Client: My target is UPF0301 protein GX963_13375, from a Bacteroidales bacterium: MSINPALFRIESNNMPPEKGRLLLAEPFLPDLNFRRAVIILIEHNENGTMGIVLNHQFSKLTLNKVIKDLSVNAEIPLFNGGPVSNDTLFYLHTFDNVPGSLPIQEGLYLNGNFDLIKTMLEEGEDIEGKIRFFLGCSGWGYEQLQRELKQNSWIVTEEKTEILLNPNTSDLWEEVMTNQGGKYSIWAKYPLSIESN

My starting minibinder is: SRRRFREFKDELVDYLKENYSEDEASELLAVFAQFIIERLGDDLDALLMLKGFLKALVDDLGIDITDELQDALDEVEDAIDEFNA

A model of the two together, with the target as the first chain:
Amino acid sequence: MSINPALFRIESNNMPPEKGRLLLAEPFLPDLNFRRAVIILIEHNENGTMGIVLNHQFSKLTLNKVIKDLSVNAEIPLFNGGPVSNDTLFYLHTFDNVPGSLPIQEGLYLNGNFDLIKTMLEEGEDIEGKIRFFLGCSGWGYEQLQRELKQNSWIVTEEKTEILLNPNTSDLWEEVMTNQGGKYSIWAKYPLSIESN
Amino acid sequence: SRRRFREFKDELVDYLKENYSEDEASELLAVFAQFIIERLGDDLDALLMLKGFLKALVDDLGIDITDELQDALDEVEDAIDEFNA
């Protein structure tokens, strides 16, 4: 009799996807666009779902290289939000006074008046843990996300804004996966290569 | 890191000893190896990690390798060798 592989396979937790909730990639997801991704959902409706990968930083590309007239000496990290609209800038932040921003979850906002954001950056305001910049986003067509959930590709969960925007993005997926408890806390620690994790 | 891998391995060994017989642990490792090869077999780093992981677990558990686990270990080696062809 073959042993049931339930120990290392991730199963959906029956939490429905919703704006402000997360998709966590299962530990062994093969798609490199989403390998150990933590995705914040910014839209979920009858037309589909949109999200931003929070933890895939570009190694060489920074905000300073994308914005022509940004007068800031420090290099500002830029993240790969996903393969869709990969020339479009998105930003997630904690500022409740940016006109045009979209509330995503408690204390977390999407976009808004970029001139105000740019001014804050150029005036040297402390932005650590308060804003993150992305190129591109992720999208799922009608019912596509439901199929991927049934295939156990994702865990739906919630997490506080302070955790999501923590500057240490390399540990984000492991931290959130570990918080799921049980078998997830075990397999969250499995390194995908000898020299990493 | 090597310290993080060791801590993970020790935790997993304790879990497996507490919850599974030796034969069950051997079969689980065989199924896990095949699962990783199926999903990540085109990733040499993942295959090398899998090889080291399986060897370390077998050593620490002190288990006899079943035919199923030996077949899986051979498959991991074959997959790695294809990157050298």

Consultant: Every structure and binding effect we discuss is a prediction; nothing has been measured.

Client: Binder F32 sits against target F8, F28, W187 and Y190, and binder F35 against target F8, R9 and F28. If I introduce F32K+F35M, does binding go down?

Consultant: Yes, predicted binding drops sharply, and no reliable complex emerges. Burying lysine's charge among aromatic rings is probably costly, though the substitutions aren't separated.

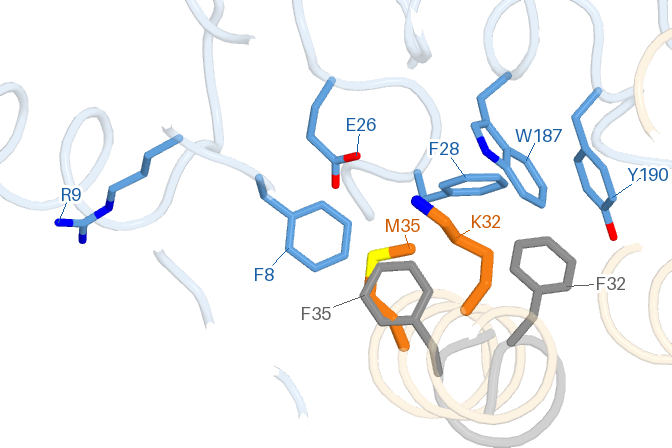
F32K+F35M near target F8, F28, W187 and Y190, with old side chains gray, new ones orange and target residues blue. The close-ups each come from a single predicted structure, whose polar contacts are dashed; some don't hold up in repeat predictions, and the text doesn't count them.

Client: Binder F8 touches target I186, W187, K189 and Y190; binder R39 pairs with target E26 and hydrogen-bonds to the target's F28 backbone. Would ordering F8E+R39Y give me a better binder?

Consultant: No, a far worse one is predicted, with no dependable placement. Losing both an aromatic contact and a salt bridge could explain that.

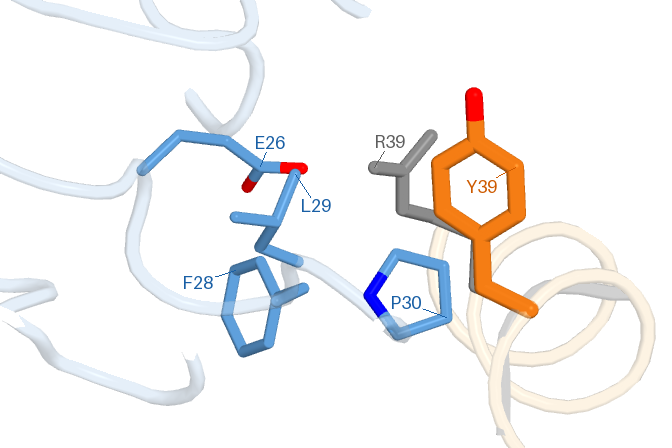
R39Y, overlaid on the earlier pose, near target E26 and F28.

Client: Binder S1 grazes target S196 and N197. What's your verdict on S1L+R39M: help, hindrance or neither?

Consultant: A predicted hindrance. Leucine reaches target I194 and E195, and methionine meets target P30, but these contacts apparently cannot replace arginine's salt bridge and hydrogen bond.

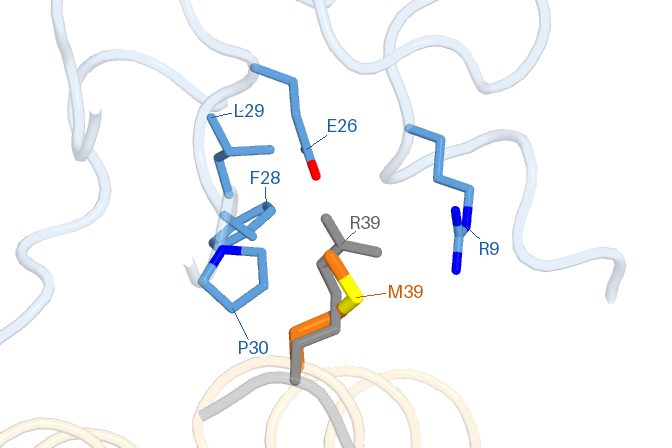
R39M near target E26, F28 and P30.

Client: Binder R4 forms a salt bridge with target E174, and binder V31 touches target F8. Does R4E+V31M make a weaker binder?

Consultant: Not weaker, just about equivalent in the prediction. Glutamate finds no lasting partner, while methionine spans target I3, P5 and F8. Extra packing may offset the lost bridge. The starting design remains the running best.

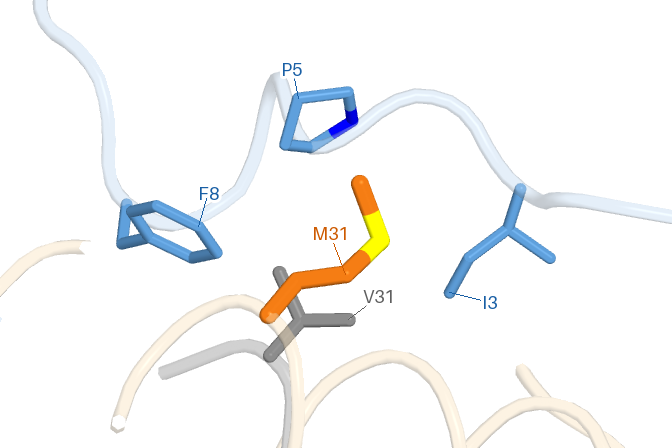
V31M near target I3, P5 and F8.

Client: Binder D43 pairs with target R35, and binder L50 skims target Y190. Does R39S+D43A+L50V strengthen, weaken or preserve binding?

Consultant: Weakens it greatly, by this estimate, leaving no credible complex. Removing two salt bridges together is a plausible cause.

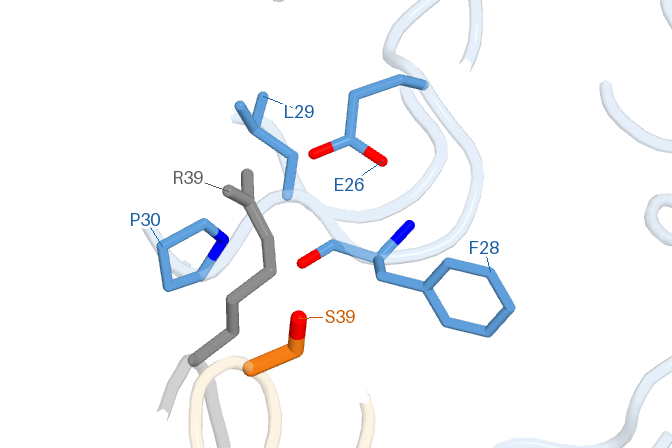
R39S, overlaid on the earlier pose, near target E26 and F28.

Client: Binder E27 rests against target I3, and binder F32 sits in that aromatic cluster. Give me a call on E27Y+F32V: keep, cut or indifferent?

Consultant: Cut; predicted binding worsens. Tyrosine makes no stable contact. Valine retains target F8 and W187 but loses F28 and Y190, suggesting it is too small for the pocket.

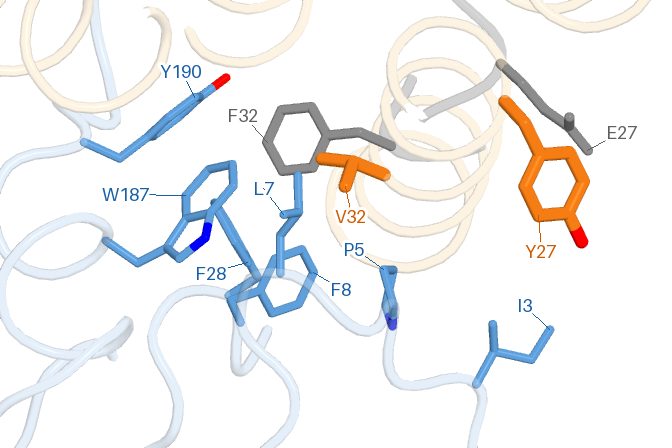
E27Y+F32V near target I3, F8, F28, W187 and Y190.

Client: Binder Y15 touches target L7 and I186, a residue it shares with binder F8. If I introduce F8D+Y15V, does binding go down?

Consultant: Yes, modelled binding drops. Valine keeps only target I186. Aspartate keeps only target K189 and lies near target E174, so repulsion probably compounds the lost packing.

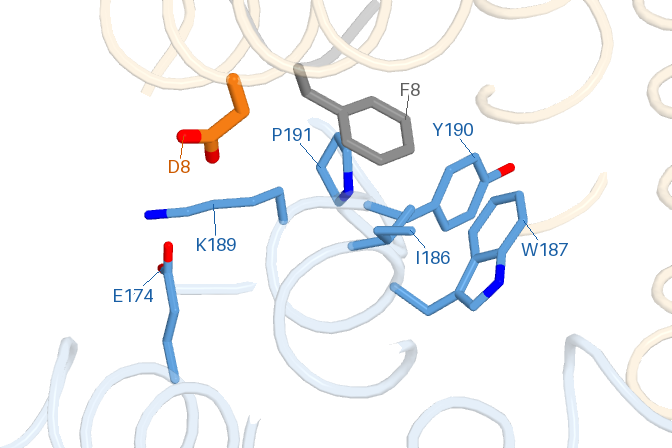
F8D near target E174, I186, W187 and K189.

Client: Binder F5 lies against target P191. Would ordering F5K+F32A+R39K improve on the running best?

Consultant: No, expect a worse binder. K5 adds hydrogen bonds to the target backbone at S193 and I194, and K39 preserves the bridge to target E26. Alanine, like valine, loses target F28 and Y190, making it the likeliest culprit.

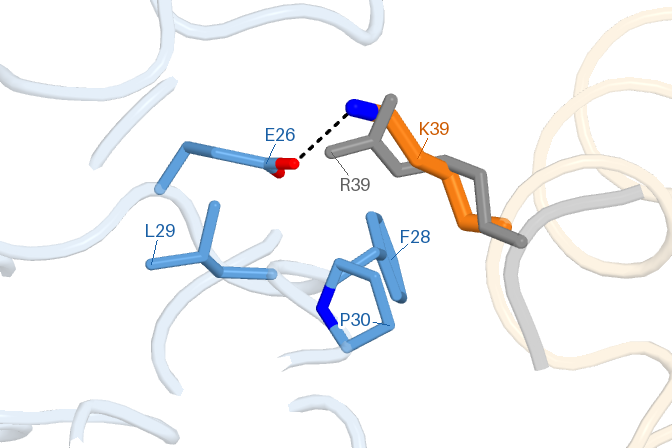
R39K near target E26 and F28.

Client: Binder F53 shares target W187 and Y190 with binder F32. Is F32R+F53Y a help, a hindrance or neither?

Consultant: A major predicted hindrance, with no trustworthy bound arrangement. As with lysine, the aromatic pocket probably rejects the charge; the tyrosine's share is unclear.

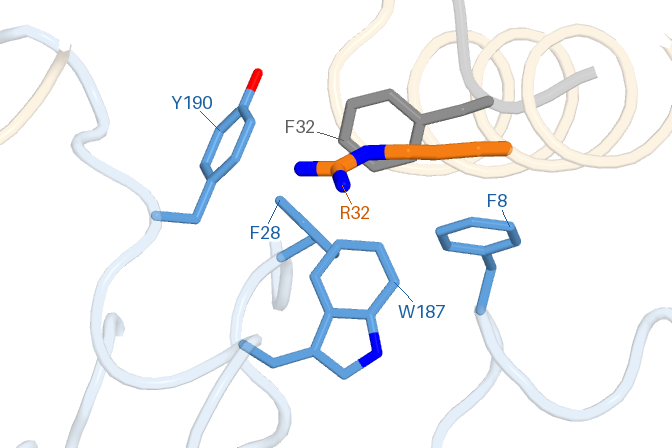
F32R near target F8, F28, W187 and Y190.

Client: Binder R4 and R39 pair with target E174 and E26. Can you tell me whether R4H+R39H weakens the binder?

Consultant: Yes, it is predicted to be weaker. H4 hydrogen-bonds to target E174 and touches N197, but H39 only brushes its neighbors. Shorter and mostly uncharged, histidine seems a poor partner for target E26.

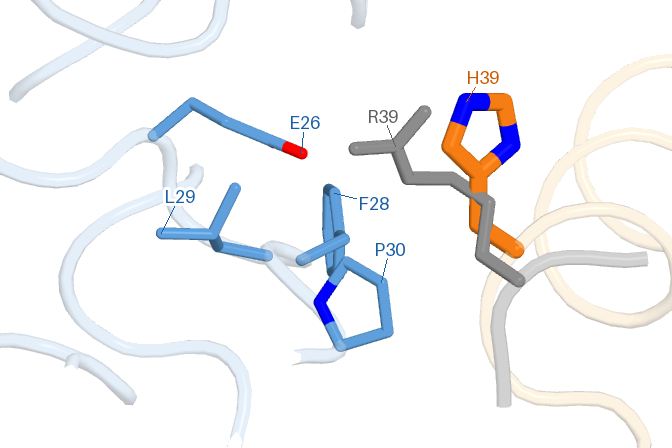
R4H+R39H, showing position 39 near target E26, F28 and P30.

Client: Binder E11 pairs with target K189, and binder L40 touches target P30. What's your estimate for F8V+E11D+L40E: strengthens, weakens or preserves?

Consultant: Weakens severely, by this estimate, with no convincing complex. A lost ring, a shorter acid and a charge at a nonpolar contact could each contribute.

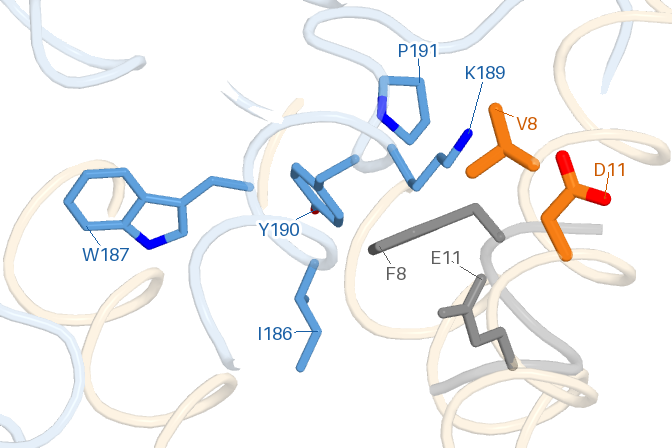
F8V+E11D near target I186, W187, K189 and Y190.

Client: Binder V31 touches only target F8, while binder M49 lies along target Y190 through I194. Keep, cut or indifferent on V31W+M49V?

Consultant: Keep; predicted binding improves, making this the running best. Tryptophan covers target P5 and F8, and valine retains its stretch except L192. Binder L28 also gains target P5, and binder L48 gains target I194. Broader nonpolar packing may be responsible.

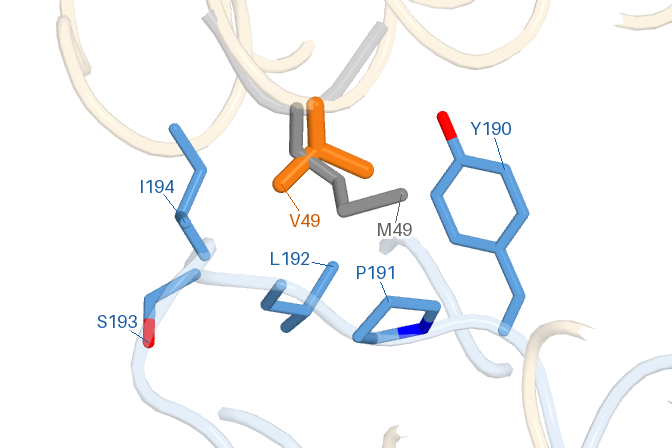
M49V near target Y190, P191, L192, S193 and I194.

Client: Binder E24 touches target I3, and binder L50 still only skims target Y190. If I add E24D+L50Q, does binding go down?

Consultant: Yes, computed binding falls steeply. Yet aspartate keeps target I3, and glutamine hydrogen-bonds to target Y190, so the contacts don't explain it. Losing leucine might disturb the binder's own core.

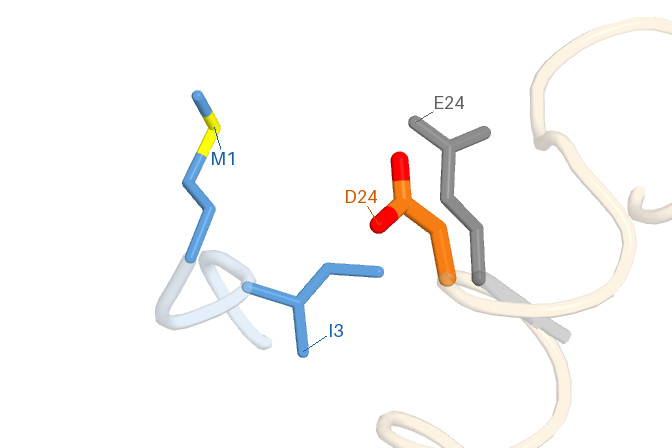
E24D near target M1 and I3.

Client: Binder R4 pairs with target E174, binder F5 touches target P191, and binder L40 meets target F28 and P30. Would ordering R4M+F5L+L40A give me a better binder?

Consultant: No, a much worse one is predicted, without a reliable pose. Shrinking two hydrophobic contacts while removing a salt bridge probably costs too much.

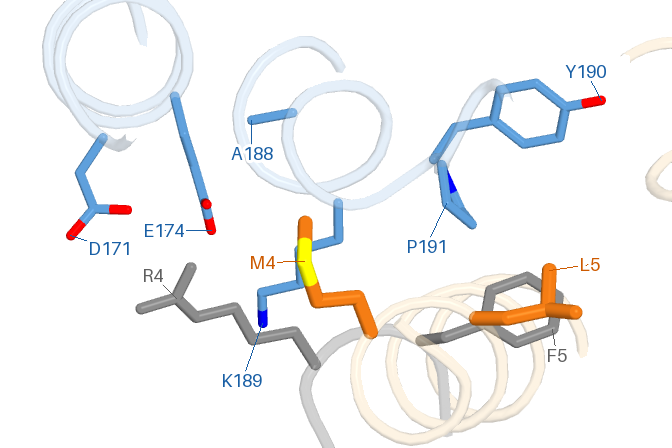
R4M+F5L near target E174, K189, Y190 and P191.

Client: Binder Y15 now touches target L7, and binder R39 still holds target E26 and the F28 backbone. Your verdict on Y15Q+R39K?

Consultant: A predicted help, and the new running best. Glutamine keeps target L7; lysine keeps the salt bridge and leans against target F28. Binder E11 and L12 gain target I186 and W187, respectively. Neither substitution earns sole credit, but lysine's earlier setback may have come from its companions.

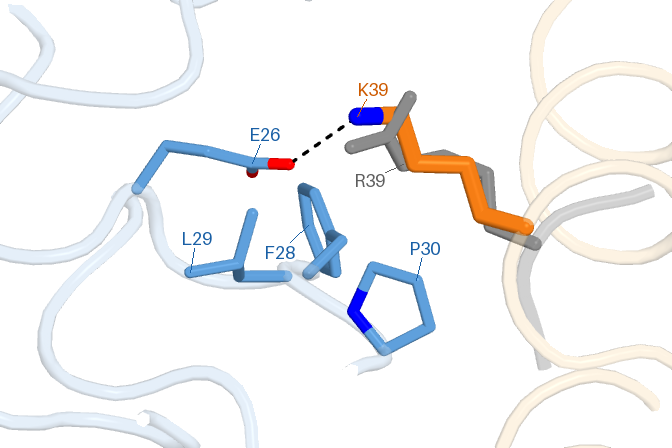
R39K beside target E26, F28 and P30.

Client: Binder R4 contacts target E174 and K189, binder L12 touches target L7, F8 and W187, and binder F35 meets target F28. Does R4K+L12M+F35M make a weaker binder?

Consultant: Not weaker; stronger in the prediction, so it becomes the running best. Lysine retains the bridge to target E174, and both methionines keep their predecessors' partners. The contacts don't explain the gain, though flexible side chains may fit better. F35M's presence here points toward F32K as the earlier problem.

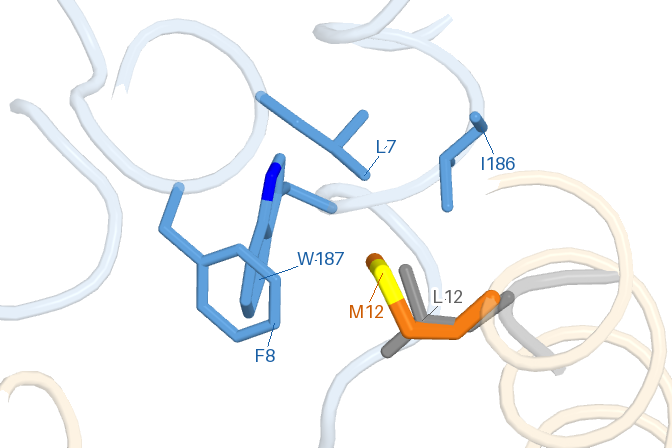
L12M near target L7, F8 and W187.

Client: Binder K9 has no lasting target contact, and binder A46 grazes target L192. Does K9T+A46Q strengthen, weaken or preserve binding?

Consultant: Strengthens, by this estimate, giving a new running best. Threonine stays clear of the target. Glutamine lies against target L192 and hydrogen-bonds to the backbone there and at P191. Satisfying that loop's polar groups is the likeliest reason.

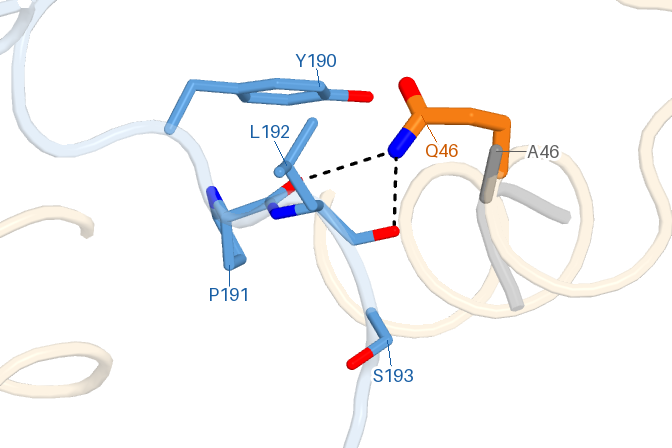
A46Q near target P191 and L192.

Client: Binder R2 hydrogen-bonds through backbone to target N197, binder F8 holds its original patch, and binder E11 touches target I186 while pairing with K189. Your call on R2E+F8Y+E11I?

Consultant: Cut; predicted binding worsens greatly. Glutamate loses target N197. Isoleucine touches target I186 and K189 but cannot form the salt bridge, though binder E7 picks one up. Tyrosine keeps phenylalanine's partners, but its hydroxyl may be awkward to bury. The blame can't be divided.

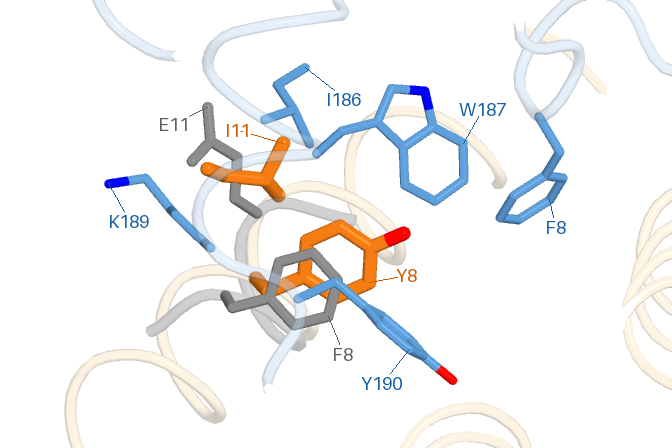
F8Y+E11I near target I186, W187, K189 and Y190.

Client: Which design is best overall?

Consultant: The one carrying V31W+M49V, Y15Q+R39K, R4K+L12M+F35M and K9T+A46Q, predicted to bind far better than the start: SRRKFREFTDEMVDQLKENYSEDEASELLAWFAQMIIEKLGDDLDQLLVLKGFLKALVDDLGIDITDELQDALDEVEDAIDEFNA

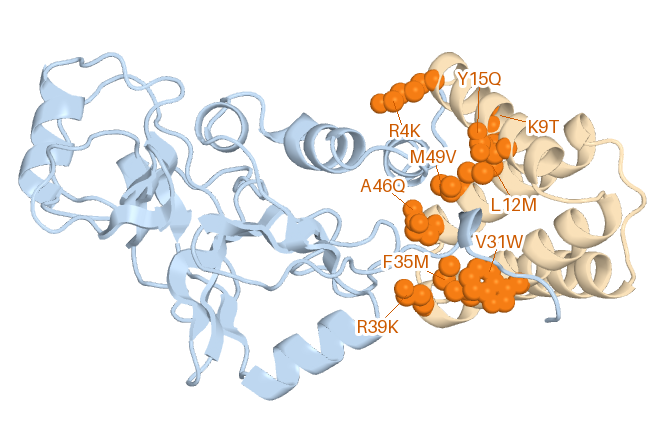
The final complex, target pale blue and binder pale orange, with substituted side chains as orange spheres.

Client: What does this target want from a binder?

Consultant: The predictions favor a hydrophobic center: binder F8, F32 and F53 against target W187 and Y190, with binder M12, L28 and W31 around target F8, and binder M35, I36 and L40 on target F28. Along the target's P191–I194 loop, they favor nonpolar binder F5 and V49, plus Q46 for backbone hydrogen bonds.

Around that center, they favor complementary charges: binder K39 to target E26, binder D43 to target R35, and binder E11 to target K189. Binder K4 pairs with target E174, though that bridge seems more dispensable.

They disfavor charged or smaller residues at binder positions 8 and 32, losing the positive charge at 39, and possibly a polar residue at 50. Since substitutions always came in groups, each preference is an inference.